Student: The target is glyoxalase, with this sequence: MNRVTHFEIPSEHPEVSMKFFADVFGWKFEQFCEQQYWLAISGDESTPGINGAIMKPVERNQPVCNTINVQNLDETIQKIEKAGGKIVKPKFAIPSYGWLAFFMDTDGNCHGIVEEDKAAR

The starting nanobody is: QVQLQESGGGLVQAGGSLRLSCTTSGFTSNFSTSSWFRQAPGEEREFVGAIKRLSGSTDYADSVKGRFTISRDNAKNTFYLQMNSLKTEDTAVYYCAKEEVGPSLYFVEPHLYWGQGTQVTVSS

The predicted pose of the binder on its target:
């Protein structure tokens, strides 16, 4: 818990970007459903690292975003705000999986936080 | 293309054990839940248990707690159901399922995939 477990790389040209990471680092990709969102396997599960995604941006100047798994989202939100961070997307449900929120750190970088909760709706 | 394939079903005597496997393809999300369900003839599909990919956290139906164990091998894209102390009421078609999530600010709809099922028959 409290580790980065997902990265999200926006790309205006996802096919070009996916080829780049595949050629240079050997990443593999699978389109999530039919979304403009490709899950990325960045390496062998037996080696250190995390998986992520490449996506077509939805907003202008969309940044790379890392997501942190947490035990309790509400408690983490309170800690973020007390430490000088700002919640930029309030807690919302990923149905049957958990809760997601997005915050800005003290330097203005955006990050996600996710709590697993099968009861989320 | 996302696919799930069960194996390991069969006939076993009460008190015996079986291990089911579910091999998955096309799944890459860190935010997924692997589950087993079962369905006896004329009954609704019943939750058996689940394991989360990242945390390894497990959840079980009360009827199987202490007898069944779910595990995963992420490197092989496979998860398992170890069934011990089997009873005749465990007789059912067992389905594996996987729910995958793309945890983005911009979309959050999970997608649920099912296997074809494998028969488990427990004789007295």
């Amino acid at each position: 818990m409290n580790r980065v477990t997902h990265f999200e790389i926006p790309s205006e040209h996802p096919e070009v970007s996916m080829k780049f990471f595949a050629d240079v680092f050997g990443w593999k990709f699978e389109q999530f459903c039919e979304q403009q969102y490709w899950l990325a396997i960045s390496g062998d599960e037996s080696t250190p690292g995390i998986n992520g995604a490449i996506m077509k941006p939805v907003e202008r100047n969309q940044p790379v975003c890392n997501t942190i798994n947490v035990q309790n989202l509400d408690e983490t939100i309170q800690k973020i705000e007390k430490a000088g961070g700002k919640i930029v997307k309030p807690k919302f449900a990923i149905p049957s999986y958990g809760w997601l929120a997005f915050f800005m750190d003290t330097d203005g970088n955006c990050h996600g936080i996710v709590e697993e909760d099968k009861a989320a709706r | 293309q996302v696919q799930l394939q069960e194996s390991g079903g069969g006939l076993v005597q009460a008190g015996g054990s079986l291990r089911l496997s579910c091999t998955t393809s096309g799944f890459t999300s860190n935010f997924s839940t692997s589950s087993w369900f079962r369905q006896a003839p004329g009954e609704e599909r019943e939750f058996v248990g689940a394991i989360k990919r990242l945390s390894g956290s497990t959840d079980y139906a009360d009827s199987v707690k202490g007898r069944f164990t779910i595990s995963r091998d992420n490197a092989k894209n496979t998860f398992y159901l170890q069934m011990n102390s089997l009873k005749t009421e465990d007789t059912a078609v067992y389905y594996c399922a996987k729910e995958e999530v793309g945890p983005s600010l911009y979309f959050v709809e999970p997608h649920l995939y099912w296997g074809q099922g494998t028969q488990v028959t427990v004789s007295s």

Tutor: All structures and binding effects here are computed predictions, and measurements might show something different.

Student: The first round makes R53I and P103G, numbering sequentially along the nanobody. What happens?

Tutor: Predicted affinity falls. In the starting design, R53 in CDR2 forms a salt bridge with target E45, and P103 in CDR3 rests against target H6. The variant cannot be placed reliably on the target, so its contacts are unknown. Losing the charge or loosening the loop with glycine could each be responsible.

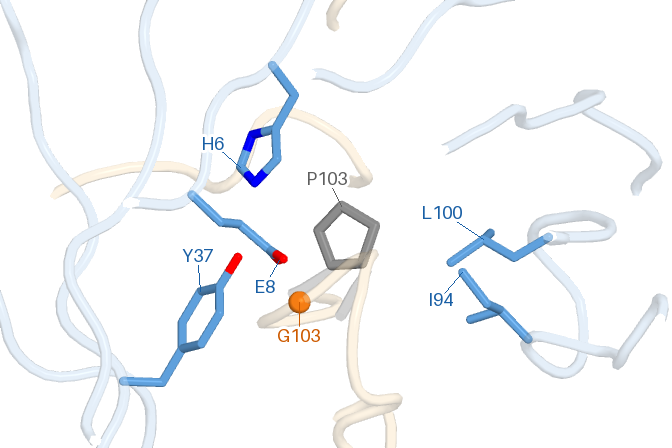
P103G is shown with the old side chain in gray, the new in orange, and target H6, E8, Y37, I94 and L100 in blue. In every panel, a dashed line is a polar contact in that particular model; the text follows the consensus of the predictions, so the two can differ.

Student: What about Y106E?

Tutor: It is predicted to be deleterious. The CDR3 tyrosine lies against target M55, V58, E59 and Q62, while the glutamate variant has no dependable modelled position. It plausibly suffers from giving up a broad ring and bringing negative charge toward target E59.

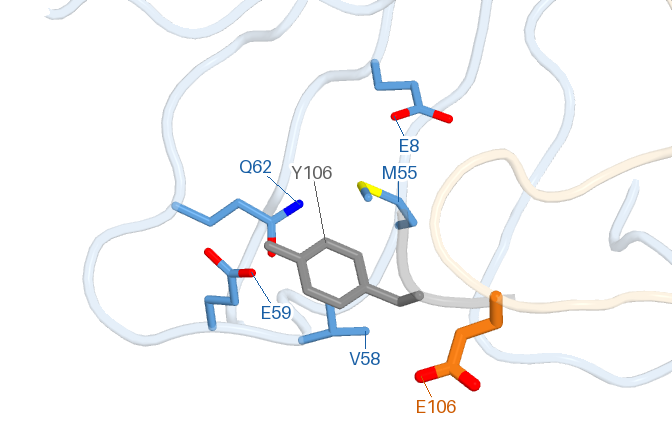
Y106E is shown with target M55, V58, E59 and Q62.

Student: And P103Y with S104D?

Tutor: Predicted affinity is lower, so the start remains the running best. Next to the proline's contact with target H6, binder S104 hydrogen-bonds to target E8 and touches target Y37. How the variant sits is uncertain. Aspartate might repel that glutamate, or tyrosine might be too bulky.

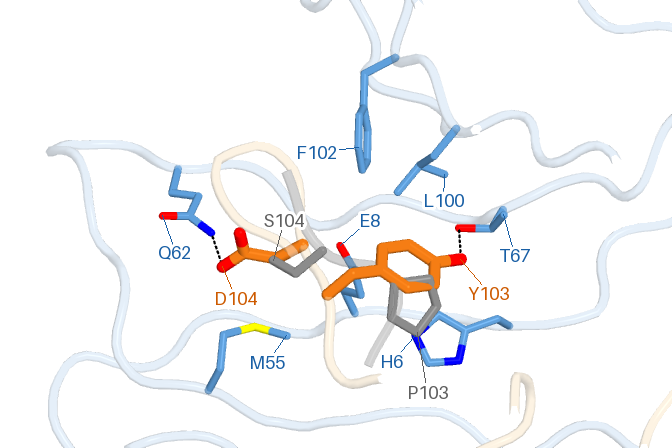
P103Y and S104D are shown among target H6, E8, M55, L100 and F102.

Student: How does P103I fare?

Tutor: Predicted affinity rises sharply, and this becomes the running best. Where proline touches target H6, isoleucine packs against target I94 and L100, and its backbone hydrogen-bonds to target Y37. A branched hydrocarbon seems well suited to this hydrophobic patch, and replacing proline also frees a backbone NH. Elsewhere, binder E109 gains contacts with target F32 and Q35, while binder S104 and Y106 lose their packing on target Y37 and M55, respectively.

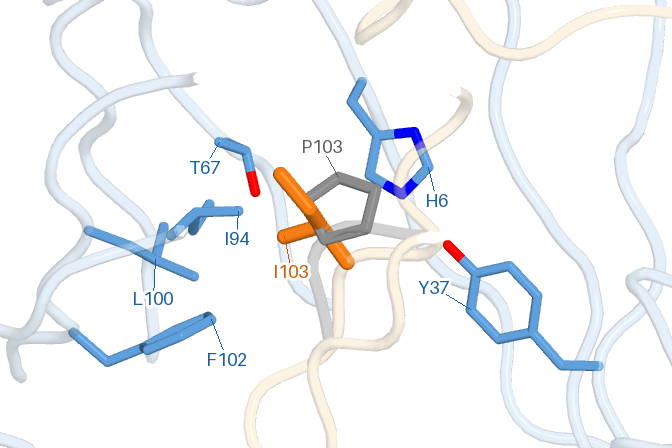
P103I is shown with target H6, Y37, I94 and L100.

Student: What do F107V and V108F do on that background?

Tutor: Together they are predicted to be very damaging. In the running best, binder F107 lies against target Q35 and Y37, and binder V108 against target F92 and I94. The swap yields no trustworthy arrangement of the complex. Since overall composition is unchanged, side-chain shape probably matters at one or both sites.

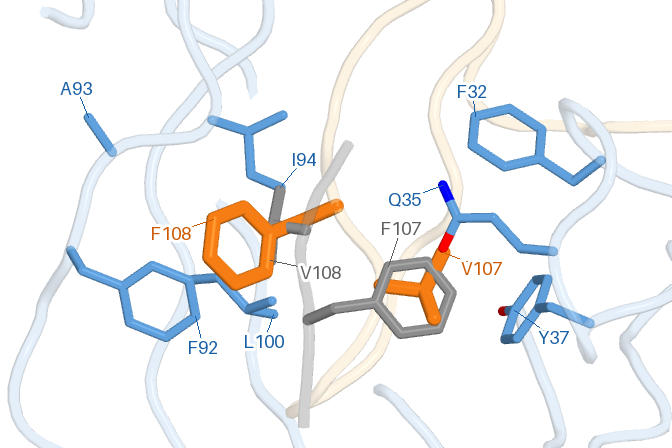
F107V and V108F are shown with target Q35, Y37, F92 and I94.

Student: The next round pairs E100D with G102A. What is the result?

Tutor: The pair is predicted to be beneficial, and both are carried forward. Binder E100 only grazes target F32 and L39, whereas D100 packs against target F32. Alanine likewise turns glycine's marginal contact with target F32 and Y37 into proper packing. A snugger fit on these rings may outweigh losses elsewhere, including the hydrogen bond from binder S104 to target E8, but neither substitution can be credited alone.

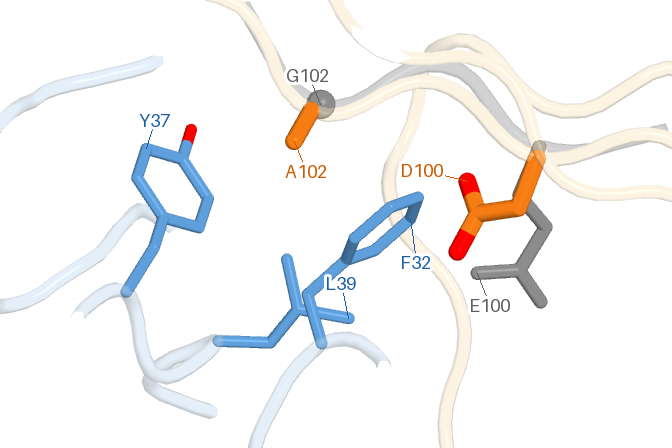
E100D and G102A are shown beside target F32, Y37 and L39.

Student: What does R53K do?

Tutor: It is predicted to be neutral, and the running best keeps arginine. Either side chain makes the salt bridge with target E45, which is consistent with the similar outcome.

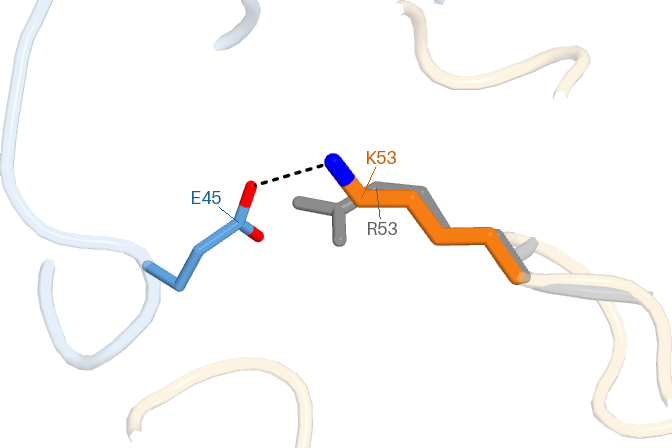
R53K is shown with target E45.

Student: How about F31R and Y106T?

Tutor: Predicted affinity falls. F31 in CDR1 packs against target H6 and Y97, while arginine instead hydrogen-bonds to target T5 and N69. Binder T106 keeps the tyrosine's packing partners but moves its hydrogen bond from target E59 to Q62. Although CDR3 gains hydrogen bonds elsewhere, the new polar contacts apparently do not repay the loss of one or both rings.

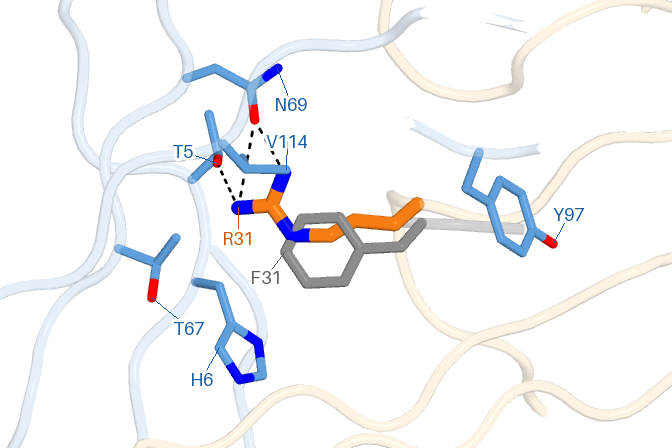
F31R is shown with target T5, H6, N69 and Y97.

Student: And F27Y with S29K, both in CDR1?

Tutor: Predicted affinity is much lower. Tyrosine retains the phenylalanine's packing on target K28 and I41 and its backbone hydrogen bond to target E30, but no longer packs against that glutamate. Where serine just brushes target L39, lysine packs against it and forms a salt bridge with target E30. Binder Q1 loses its backbone hydrogen bond to the same residue. Disturbance there may contribute, but the contacts do not explain so large a drop.

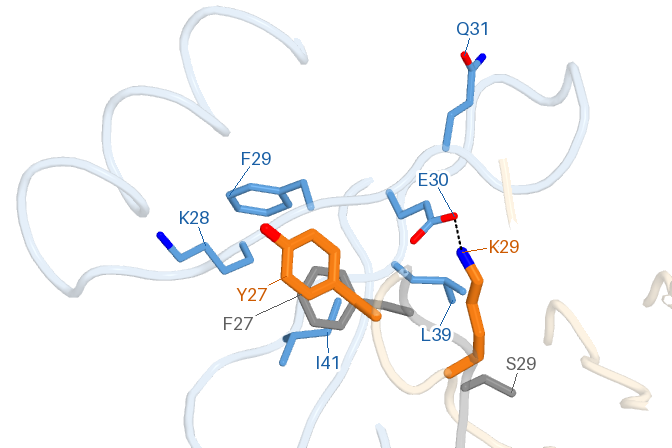
F27Y and S29K are shown with target K28, E30, L39 and I41.

Student: What happens with L105D?

Tutor: This substitution is predicted to be deleterious. Leucine packs against target K89 and F102. Aspartate keeps the backbone hydrogen bond to target K89 and the contact with target F102, but loses the packing on the lysine and sits close to target E8. Repulsion between acids in a partly hydrophobic site is a likely cost.

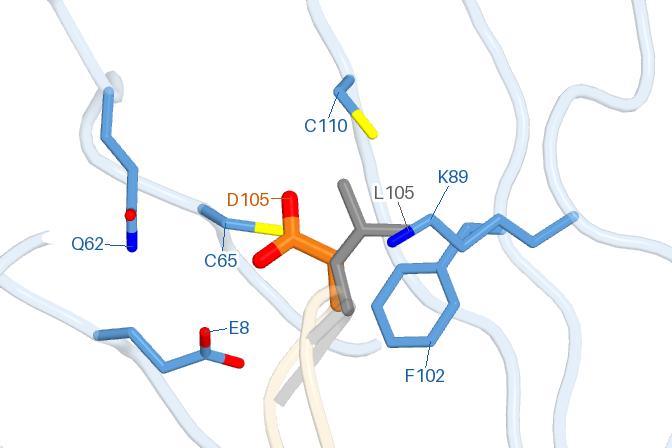
L105D is shown with target E8, K89 and F102.

Student: And D100F?

Tutor: Predicted affinity falls steeply. Phenylalanine keeps the aspartate's contact with target F32 and adds target L39, and some packing appears elsewhere. However, binder F31 loses target H6 and Y97, and binder F27 loses its backbone hydrogen bond to target E30. The large ring may gain local contact at the price of displacing CDR1.

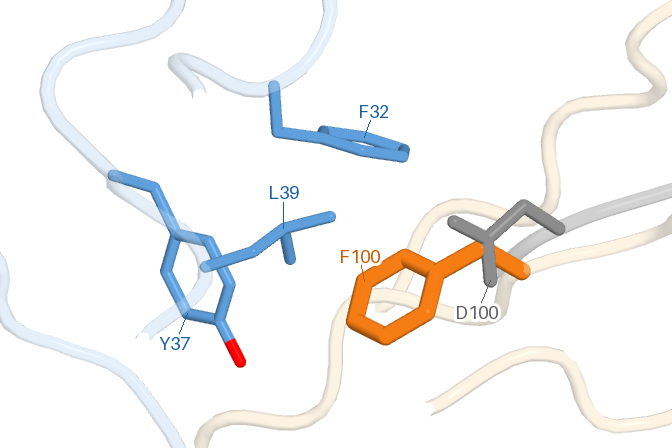
D100F is shown beside target F32, Y37 and L39.

Student: What comes of S55N with S104H?

Tutor: The combination is predicted to be strongly deleterious. Binder residue 55 hydrogen-bonds to target E116 either way. Binder S104 touches target M55, and histidine adds packing and a backbone hydrogen bond with target E8, while binder Y106 loses its packing on target Q62. Crowding by histidine is possible, though this round cannot separate the substitutions.

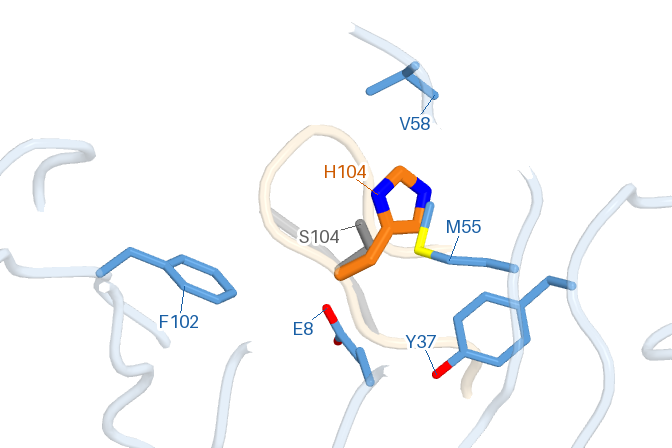
S104H is shown with target E8, Y37 and M55.

Student: What about S104Y alone?

Tutor: It is predicted to be highly damaging. Tyrosine reaches target Y37 as well as M55, but its neighbours lose out: binder I103 comes away from target I94, and binder L105 loses both packing and its backbone hydrogen bond with target K89. This suggests that a ring fits here only by pushing the loop out of place.

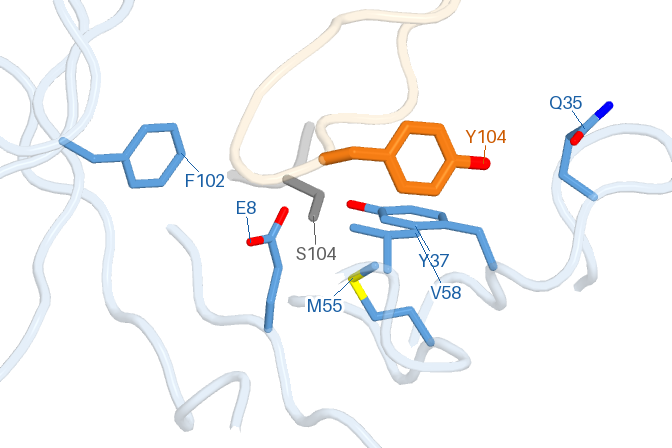
S104Y is shown with target E8, Y37, M55 and F102.

Student: And S57D with S104T?

Tutor: They are predicted to be tolerated, with no clear gain, so neither is kept. Binder S57 scarcely contacts target E116, and aspartate puts a like charge near it. Threonine adds target E8 and Y37 to the serine's contact with target M55, while binder I103 loses its backbone hydrogen bond to target Y37. A small residue seems acceptable at 104, although opposing effects could be cancelling.

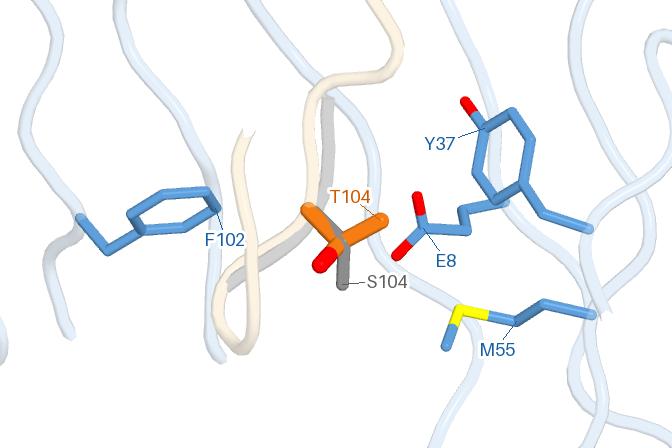
S104T is shown among target E8, Y37, M55 and F102.

Student: How do K52Y and L105M fare?

Tutor: Predicted affinity is higher, and both join the running best. Like lysine, Y52 in CDR2 packs against target Y97 and E116, but it also hydrogen-bonds to the backbone of target Y97, D117 and K118. Methionine preserves leucine's backbone hydrogen bond to target K89 and contact with target F102, and trades packing on that lysine for target C110. Binder N30 gains hydrogen bonds to target H6 and N51, while binder D59 loses its salt bridge with target K118. Either substitution, or both, could supply the benefit.

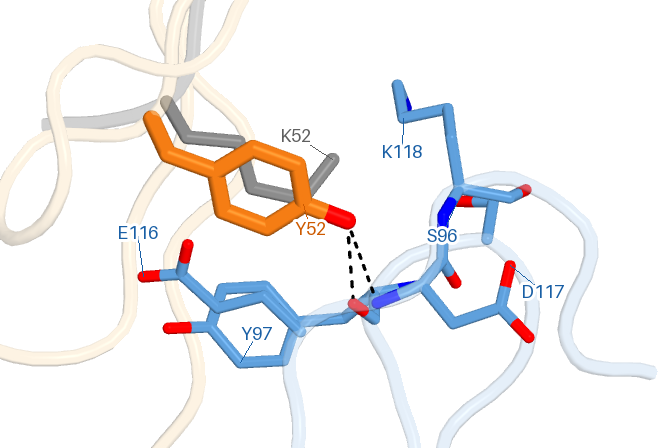
K52Y is shown with target Y97, E116, D117 and K118.

Student: What does Y52L do from there?

Tutor: Predicted affinity falls, so tyrosine stays. Leucine rests against target E116 and K118 but loses the packing on target Y97 and the hydrogen bonds to the target backbone. The recently gained bonds of binder N30 also disappear. Hydrophobic bulk alone seems a poor replacement for a ring bearing a hydroxyl.

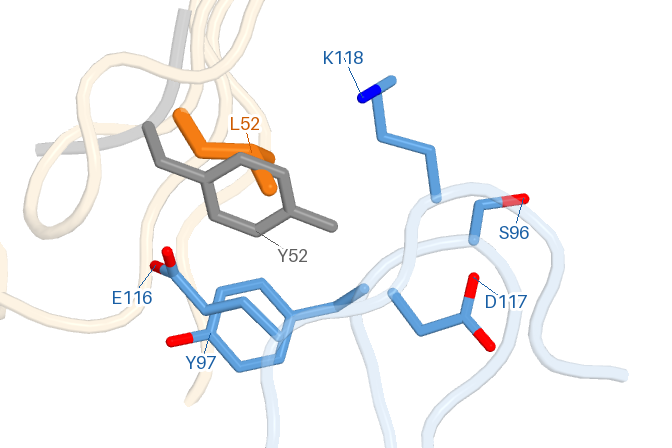
Y52L is shown beside target Y97, E116, D117 and K118.

Student: And R53N with L54K?

Tutor: Predicted affinity is about the same, and the running best is unchanged. Asparagine gives up the salt bridge with target E45 and finds no lasting contact, while lysine touches target T5 just as leucine does. That salt bridge may be worth little, unless the lysine compensates for it.

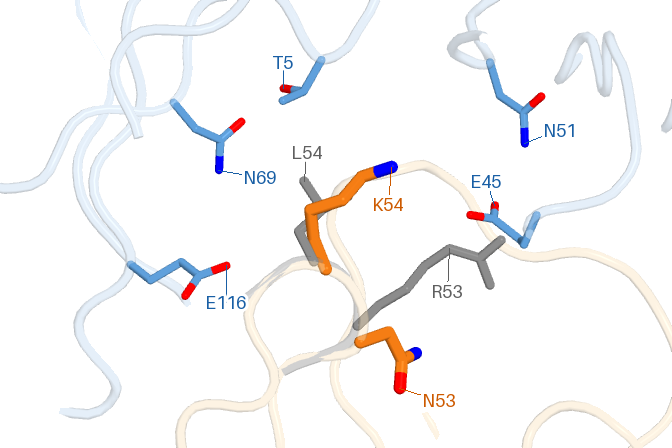
R53N and L54K are shown with target T5, E45 and N51.

Student: Which design comes out best overall?

Tutor: The one carrying K52Y, E100D, G102A, P103I and L105M, whose predicted affinity is far higher than the start's and whose interface is modelled with confidence. Its sequence is: QVQLQESGGGLVQAGGSLRLSCTTSGFTSNFSTSSWFRQAPGEEREFVGAIYRLSGSTDYADSVKGRFTISRDNAKNTFYLQMNSLKTEDTAVYYCAKEDVAISMYFVEPHLYWGQGTQVTVSS

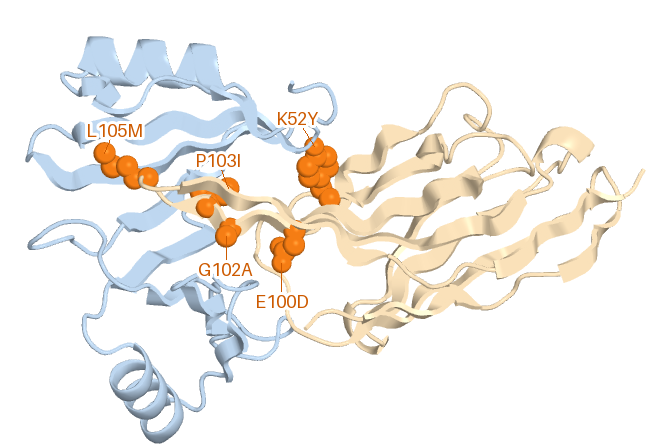
The whole complex is shown with the target in pale blue, the binder in pale orange, and the side chains that differ from the start as orange spheres.

Student: So what does this target want from a binder?

Tutor: The predictions favor a closely fitted, largely hydrophobic CDR3. The clearest preference is isoleucine at binder 103, against target I94 and L100. Around it, they favor compact residues: D100 and A102, supported as a pair, by target F32 and Y37, and serine or perhaps threonine at 104. Methionine or leucine suits binder 105, against target F102, and Y106, F107 and V108 are best retained.

Outside CDR3, they favor tyrosine at binder 52, where it both packs and hydrogen-bonds to the target backbone. Binder F27 and F31 also look worth keeping, though that evidence comes from paired substitutions, while 53 and 54 appear more permissive.

The predictions disfavor rings at binder 100 and 104, acids at binder 105 and 106 near target E8 and E59, and swapping binder 107 and 108. They also warn against adding contacts at one position when doing so unseats other parts of the interface.